The target was a peptide ABC transporter from Corynebacterium, or possibly a single domain of it. Its binding site consisted of a helix, a short loop and a neighbouring stretch of strand, and the binder was a 126-residue nanobody.

Target sequence: MALERLTVKLHDGAVFYFNAGAALGDPSSRLDLLRDAVDTDSLFRSPDINGNMRQFLGSEVSNYHLD

Starting nanobody: QVQLVETGGGLVQPGGSLRLSCTASGFTFRFYGMNWVRQAPGKGLEWLSGISHDGDNTYYADSVKGRFTISRDNAKNTLYLQMNSLQPDDTAVYFCAKNRAVRDDEFGDISGLSYWGQGTQVTVSS

Modelled complex:
């Protein structure tokens, strides 16, 4: 079974990894939440794959993809 | 192209009621907590009320608690404010605003808000 991981690269070169599945308490996938934040320049705030809280504005995102 | 359009304002006598609506487009409405904020003439912005992204939790400033009720309809991308027992001090332009952060349901501080509409005028006059 392949693990779905959401990779986010910022314009400053930072790279973060998130579990791609539903966010805690929200049935929408974390990818859907990130996509909306990028499209509207909203703040994305989520624990990363290691549980560390990360946040950035949609405009800071250079690219993102699923693995 | 986030858009928030407030409607339902008007002139009302003291003790009266109004229901405000805010229609949202250009973003996924059900992902964000939503708020009502007002600005009285010559005054700063005052946060009034917030509602979680799913509508399950509501919050009110002390100045409006018990008189105003926030609600949302995620199927219609619409936010509401029922205002009862209006007084002259409630005269203001009323704005709806979305929380800046996706799925952030913290409220009470206007610094956490992004986009708001053009507002709707509420005038309470005897």
């Amino acid at each position: 079974m392949a693990l779905e991981r959401l990779t986010v690269k910022l314009h400053d070169g930072a790279v973060f990894y998130f579990n791609a599945g539903a966010a805690l308490g929200d049935p929408s996938s974390r990818l859907d939440l990130l996509r909306d934040a990028v499209d509207t320049d909203s703040l994305f705030r989520s624990p990363d794959i290691n549980g560390n809280m990360r946040q950035f504005l949609g405009s800071e995102v250079s690219n993102y993809h699923l693995d | 192209q986030v858009q928030l359009v407030e409607t339902g304002g008007g002139l009302v006598q003291p003790g009266g009621s109004l229901r405000l609506s805010c229609t949202a487009s250009g973003f996924t409405f059900r992902f964000y907590g939503m708020n009502w904020v007002r600005q009285a003439p010559g005054k700063g912005l005052e946060w009034l009320s917030g509602i979680s992204h799913d509508g399950d939790n509501t919050y009110y400033a002390d100045s409006v608690k018990g008189r105003f009720t926030i609600s949302r309809d995620n199927a219609k991308n619409t936010l509401y404010l029922q205002m009862n027992s209006l007084q002259p001090d409630d005269t203001a332009v009323y704005f709806c605003a979305k929380n800046r952060a996706v799925r952030d349901d913290e409220f009470g501080d206007i610094s956490g808000l992004s986009y708001w509409g053009q507002g709707t005028q509420v005038t309470v006059s005897s």

Residues are numbered sequentially along each chain, not by an antibody scheme. The binder's CDR1 loop lay against the target helix carrying Asp32, Leu33, Asp36, Ala37 and Thr40. Its CDR3 loop passed the target's Ser42 and ran along the strand containing Leu43, Phe44 and Arg45. All structures and outcomes here were predicted by a model, and none was measured.

The first variant was F27H/R103W. In the starting design, Phe27 of CDR1 grazed target Asp36 and Thr40, while Arg103 of CDR3 rested on target Leu33 and formed a salt bridge with Asp26. With both changes, the binder was predicted to hold the target less firmly. No reliable pose emerged and neither change was isolated, so the cause was unclear. The starting design remained the current lead.

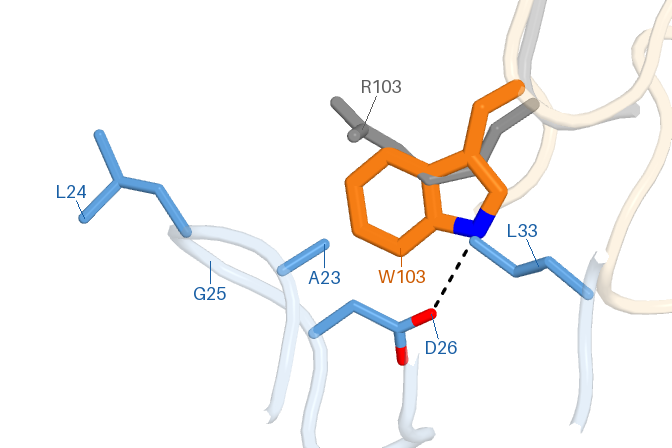
R103W near target Asp26 and Leu33, with the old side chain in gray, the new one in orange and target residues in blue. Only one of the repeated predictions is pictured each time, with dashes for its possible hydrogen bonds; the text goes by what most predictions agree on, which may be fewer bonds.

S114N changed a CDR3 serine that had no consistent contact with the target. This variant's predicted binding far outperformed the current lead's. Asn114 formed a hydrogen bond to target Ser42, probably because its longer amide side chain could span a gap that serine could not. Binder Tyr32 lost its hydrogen bond to target Thr40, apparently an affordable loss. S114N was carried forward.

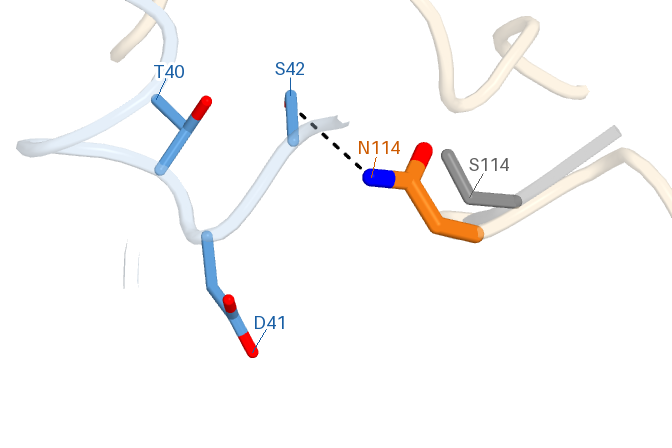
S114N beside target Thr40, Asp41 and Ser42.

A101R/V102A altered adjacent CDR3 residues. Ala101 lay against target Leu43, while Val102 nestled against target Leu33 and Ala37 and shared a backbone hydrogen bond with Leu43. Placed in the current lead, the pair shifted modelled binding very unfavorably. The model could not settle on a pose. Crowding at position 101 and lost packing at 102 were both plausible causes.

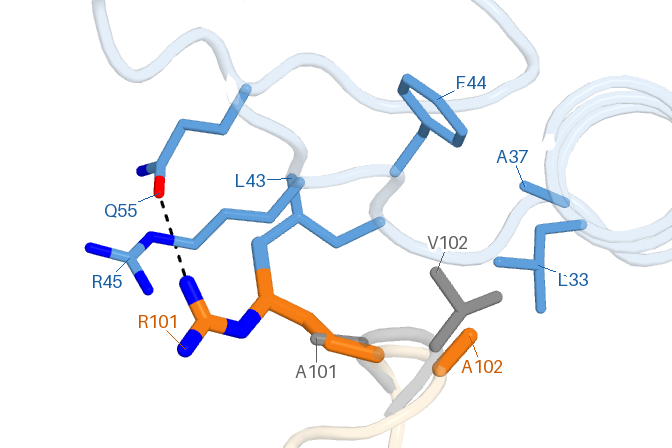
A101R/V102A among target Leu33, Ala37, Leu43 and Arg45.

V102Y put an aromatic ring in place of that same valine, next to target Leu33 and Ala37. Introducing it sharply lowered predicted affinity. There was no dependable structure to inspect, but tyrosine was probably too large to fit between the target's helix and strand while preserving the backbone pairing.

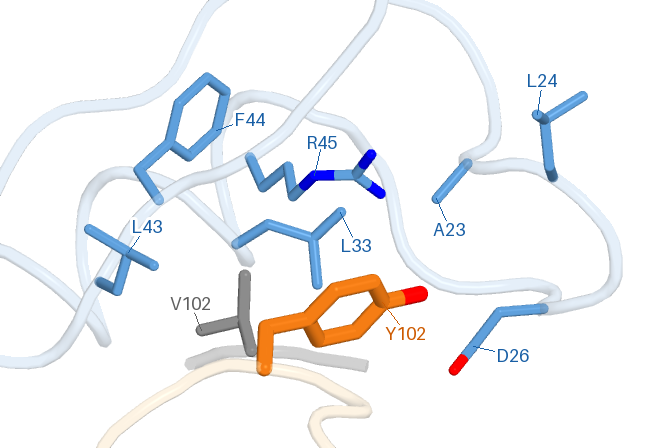
V102Y with target Leu33, Leu43, Phe44 and Arg45.

Y32R/D104S involved both loops. Tyr32 of CDR1 hydrogen-bonded to target Asp36 and leaned on it and Ser42, while Asp104 of CDR3 formed a salt bridge with target Arg45. With these changes, the binder was expected to hold the target much less firmly. Its placement was uncertain, and the loss could have come from removing the ring, the charge pair or both.

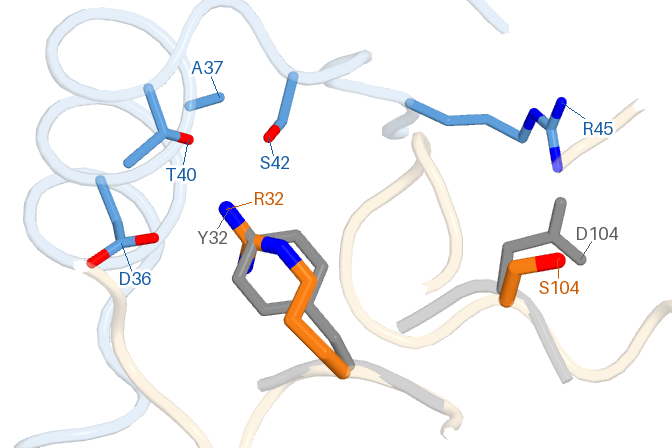
Y32R/D104S laid onto the earlier design's pose, near target Asp36, Ser42 and Arg45.

R100K exchanged one positive side chain for another in CDR3. Arg100 paired its backbone with that of target Leu43 and touched both Leu43 and Leu57. The variant's computed binding outperformed the current lead's. Lys100 retained the backbone bond and the packing against Leu43 but no longer reached Leu57. The contacts did not explain the gain, although a slimmer side chain may have been easier to accommodate. R100K joined S114N in the current lead.

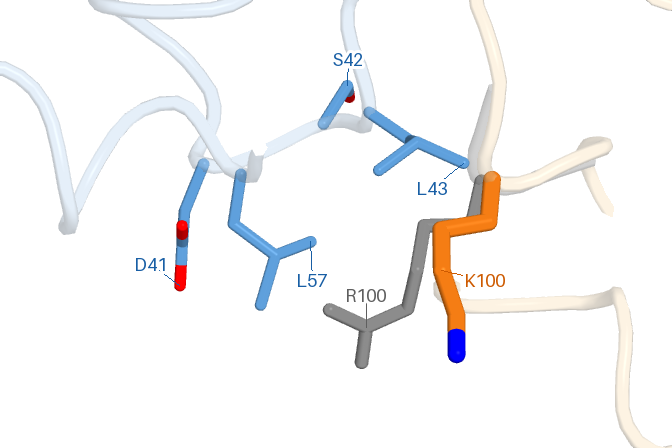
R100K beside target Asp41, Ser42, Leu43 and Leu57.

R103N replaced the CDR3 arginine that paired with target Asp26 and lay across Leu33. In the current lead, this change moved predicted binding a long way in the unfavorable direction. No trustworthy pose resulted. Short, polar asparagine probably gave up the salt bridge while offering little to replace the arginine's hydrocarbon stem against Leu33.

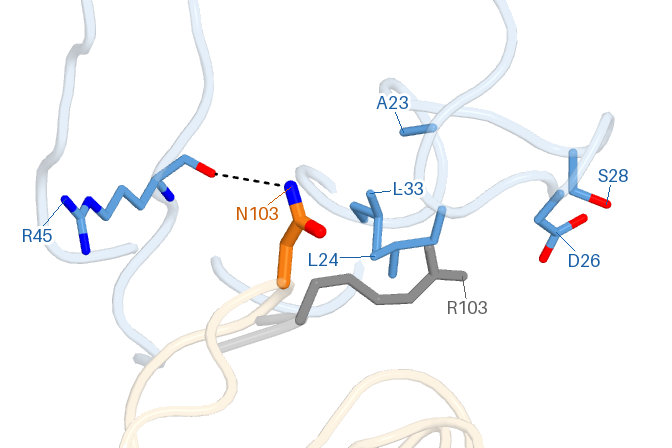
R103N near target Asp26, Ser28, Leu33 and Arg45.

K100R/V102L restored arginine where Lys100 lay along target Leu43, and lengthened the valine facing target Leu33 and Ala37. Introducing the pair greatly lowered computed affinity, and the binding geometry was left unresolved. The reversion undid an earlier gain, but this variant alone could not show what the leucine contributed.

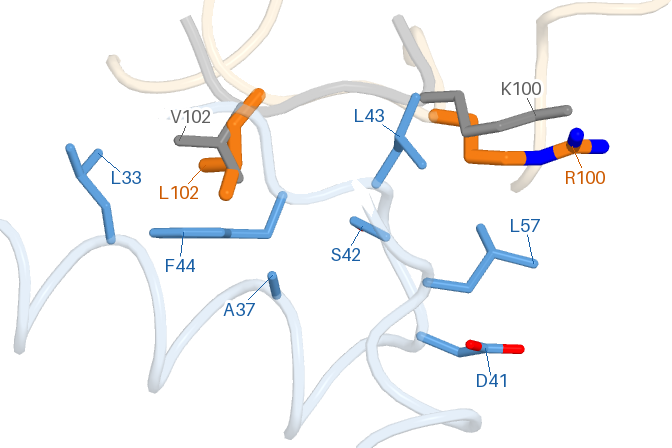
K100R/V102L with target Leu33, Ala37, Leu43 and Leu57.

A101L enlarged the CDR3 alanine that rested on target Leu43. With leucine there, the binder held the target far less firmly in the model. No convincing pose was found. Although a neighbouring leucine might seem to invite more hydrophobic surface, the closely paired backbones probably left room for little more than a methyl group.

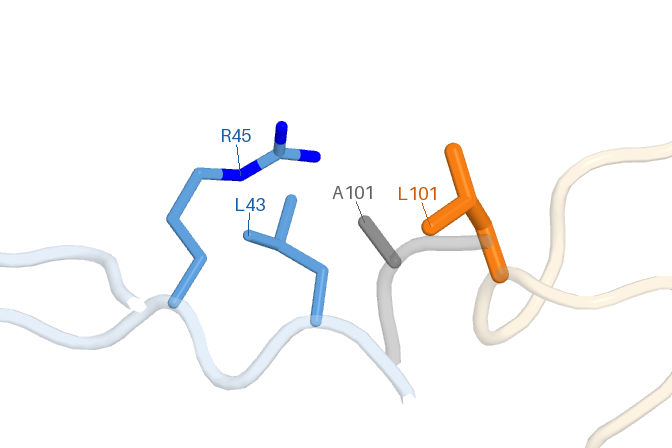
A101L next to target Leu43 and Arg45.

K100L/A101Y changed CDR3 neighbours that both touched target Leu43, with Lys100 also bonding to its backbone. The variant's predicted binding fell far short of the current lead's, and its contacts could not be assigned. A large ring at position 101 fitted the crowding explanation, though removing the lysine may also have mattered.

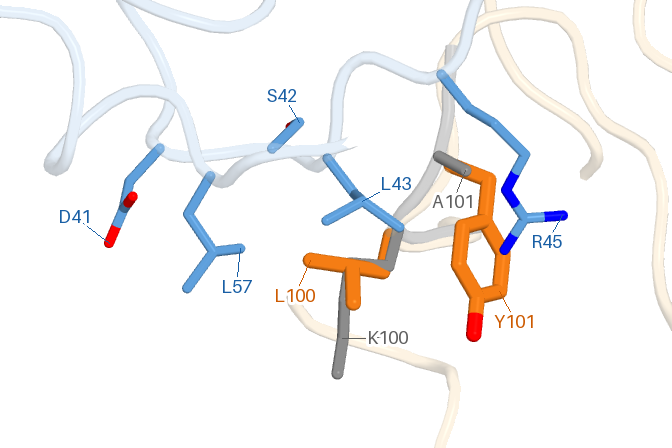
K100L/A101Y near target Asp41, Leu43, Arg45 and Leu57.

G26R/A101D replaced a CDR1 glycine that only brushed target Thr40, together with the alanine on target Leu43. Placed in the current lead, these changes shifted computed binding strongly for the worse. The pose was uncertain. Aspartate would plausibly be a poor partner for nonpolar Leu43, even with target Arg45 nearby, but its effect could not be separated from the loss of the flexible glycine.

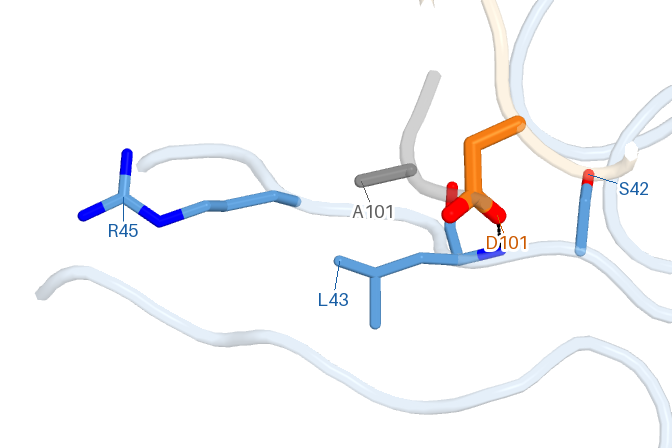
A101D beside target Ser42, Leu43 and Arg45.

V102L was then made alone, altering the valine against target Leu33 and Ala37 while binder Lys100 stayed in place. Introducing it lowered predicted affinity steeply, again without a well-defined pose. The leucine was therefore sufficient for a large loss without K100R. Valine's compact shape, branched close to the backbone, seemed to matter more than hydrophobicity alone.

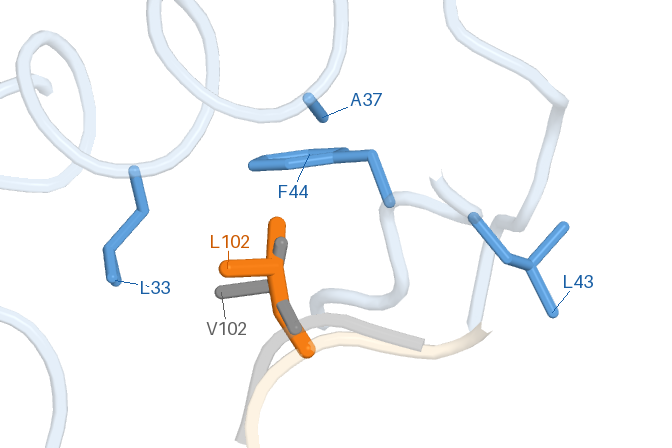
V102L among target Leu33, Ala37, Leu43 and Phe44.

T28H changed a CDR1 threonine that hydrogen-bonded to target Asp36 through both backbone and side chain. With histidine, the binder was predicted to hold the target much less firmly. Yet His28 kept both kinds of hydrogen bond and added packing against Asp36. The contacts did not account for the loss, and showed that extra contact need not mean a better design.

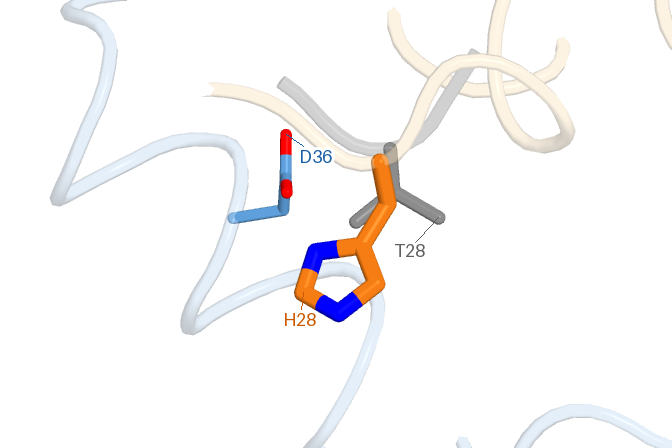
T28H beside target Asp36.

Y32R/K100H replaced the CDR1 tyrosine against target Asp36 and Ser42 and the CDR3 lysine along target Leu43. This variant's modelled binding underperformed the current lead's by a wide margin, and no credible pose emerged. Both variants containing Y32R had now fared poorly, suggesting that a positive charge near Asp36 was no substitute for the ring, although neither isolated that change.

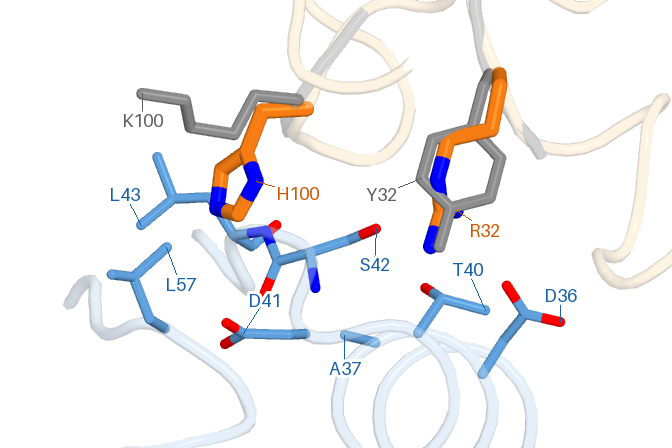
Y32R/K100H laid onto the earlier design's pose, with target Asp36, Ser42, Leu43 and Leu57.

F27G removed the CDR1 ring that made only glancing contact with target Asp36 and Thr40. When placed in the current lead, it shifted predicted binding very unfavorably. The model gave no firm placement. Such slight contacts could hardly explain the result, so the phenylalanine may have supported the loop's shape from within, a role that glycine could not fill.

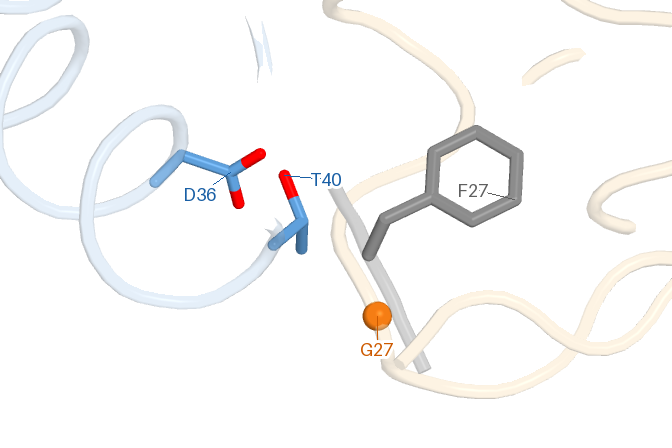
F27G laid onto the earlier design's pose, near target Asp36 and Thr40.

V102A, this time alone, shortened the CDR3 valine touching target Leu33 and Ala37. Introducing it lowered computed affinity. Ala102 kept the backbone hydrogen bond to target Leu43 but lost the packing against the helix, the likely source of the decline. The penalty was milder than with leucine or tyrosine, suggesting that this space tolerated underfilling better than overfilling.

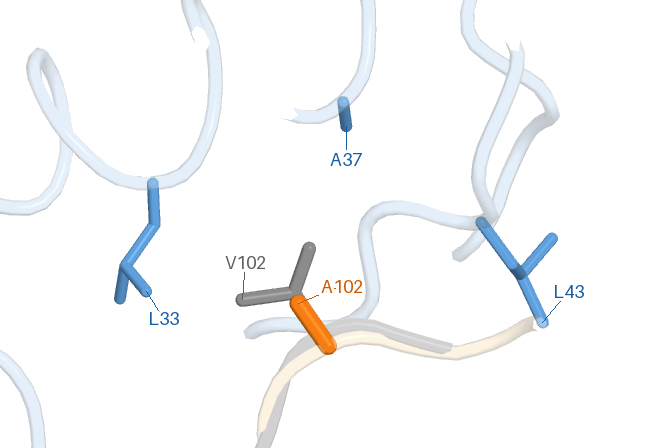
V102A with target Leu33, Ala37 and Leu43.

R30S/F31Y lay in CDR1, where Arg30 skimmed target Ser28 and Phe31 covered target Ser28, Asp32, Leu33 and Asp36. With this pair, the binder was expected to hold the target far less firmly. Ser30 made no lasting contact, Tyr31 touched the same residues as phenylalanine had, and binder Val102 gained contact with target Phe44. These contacts left the loss unexplained, and neither change could be singled out.

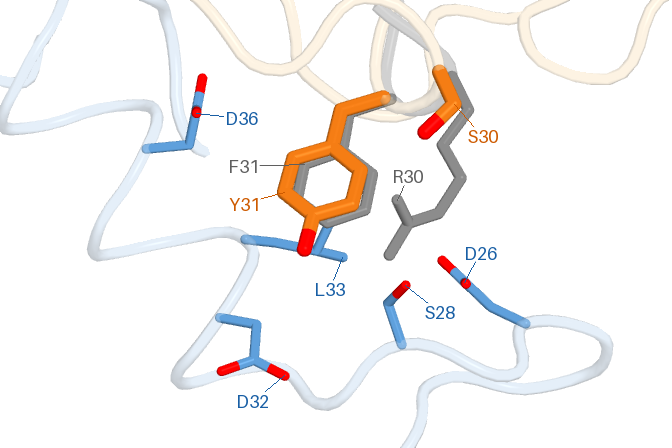
R30S/F31Y near target Ser28, Asp32, Leu33 and Asp36.

R103L/G112K lay in CDR3. Arg103 formed the salt bridge with target Asp26 and rested on Leu33, whereas Gly112 had no persistent target contact. The variant's predicted binding outperformed the current lead's. Leu103 kept the Leu33 contact without the salt bridge, Lys112 found no steady partner, and binder Val102 exchanged contact with target Ala37 for Phe44. Leucine may have suited the nonpolar surface where asparagine had not, but an indirect contribution from Lys112 could not be excluded. Both changes were carried forward.

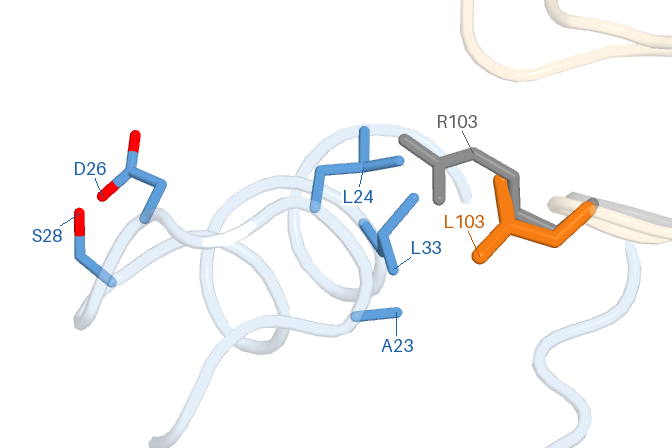
R103L near target Ala23, Leu24, Asp26 and Leu33.

F31V/L103F shrank the CDR1 residue covering target Asp32, Leu33 and Asp36, and enlarged the CDR3 leucine that also touched Leu33. Placed in the current lead, the pair shifted modelled binding sharply for the worse. Without a reliable pose, reduced coverage of the helix and crowding at position 103 both remained possible explanations.

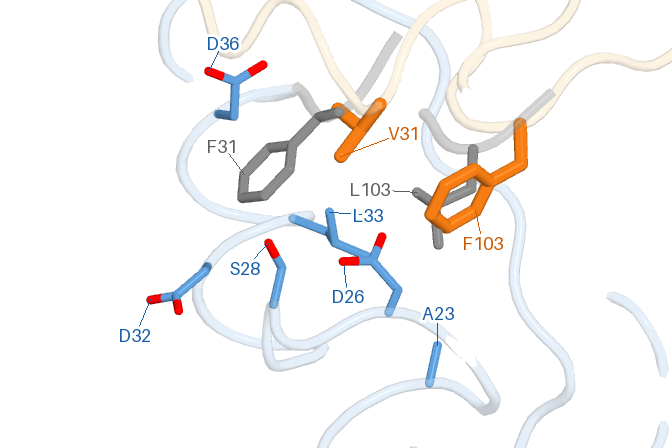
F31V/L103F with target Asp26, Asp32, Leu33 and Asp36.

The best design overall carried R100K/R103L/G112K/S114N. Its predicted binding was far better than the starting design's, and its interface was modelled with moderate confidence.

Final nanobody: QVQLVETGGGLVQPGGSLRLSCTASGFTFRFYGMNWVRQAPGKGLEWLSGISHDGDNTYYADSVKGRFTISRDNAKNTLYLQMNSLQPDDTAVYFCAKNKAVLDDEFGDISKLNYWGQGTQVTVSS

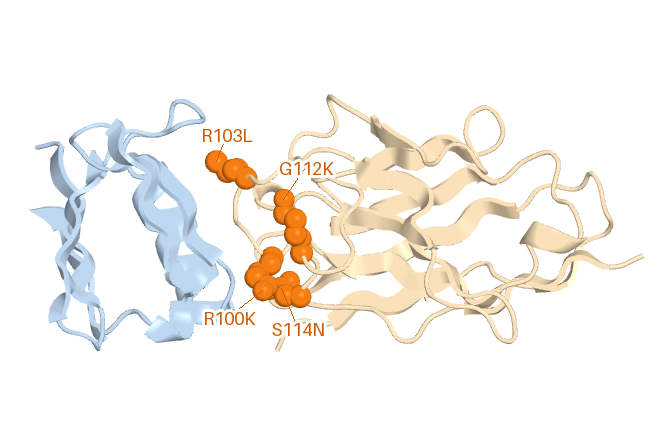
The whole final complex, with the target in pale blue, the binder in pale orange and the side chains that differ from the start as orange spheres.

The predictions favored a binder whose CDR3 paired with the backbone of target Leu43 through positions 100 and 102, using closely fitted side chains. Lysine was preferred to arginine at 100, every variant that replaced Ala101 fared poorly, and valine beat both smaller and larger residues at 102. Position 103 appeared to need an aliphatic surface against target Leu33, and its salt bridge was dispensable in the R103L/G112K combination. Nearby, binder Asn114 and Lys98 hydrogen-bonded to target Ser42, while binder Val2 and Tyr115 contacted target Thr40. Of those positions, only 114 was varied.

On the helix, the predictions favored keeping the binder's CDR1 intact, with Thr28 and Tyr32 hydrogen-bonding to target Asp36, Phe31 providing an aromatic face, and Phe27 probably bracing the loop. They argued against bulk or charge at binder position 101, anything larger than valine at 102, a short polar residue at 103, histidine at 28 and glycine at 27. Aromatic rings at 103 and arginine at 32 also looked unfavorable, though these were seen only alongside other changes.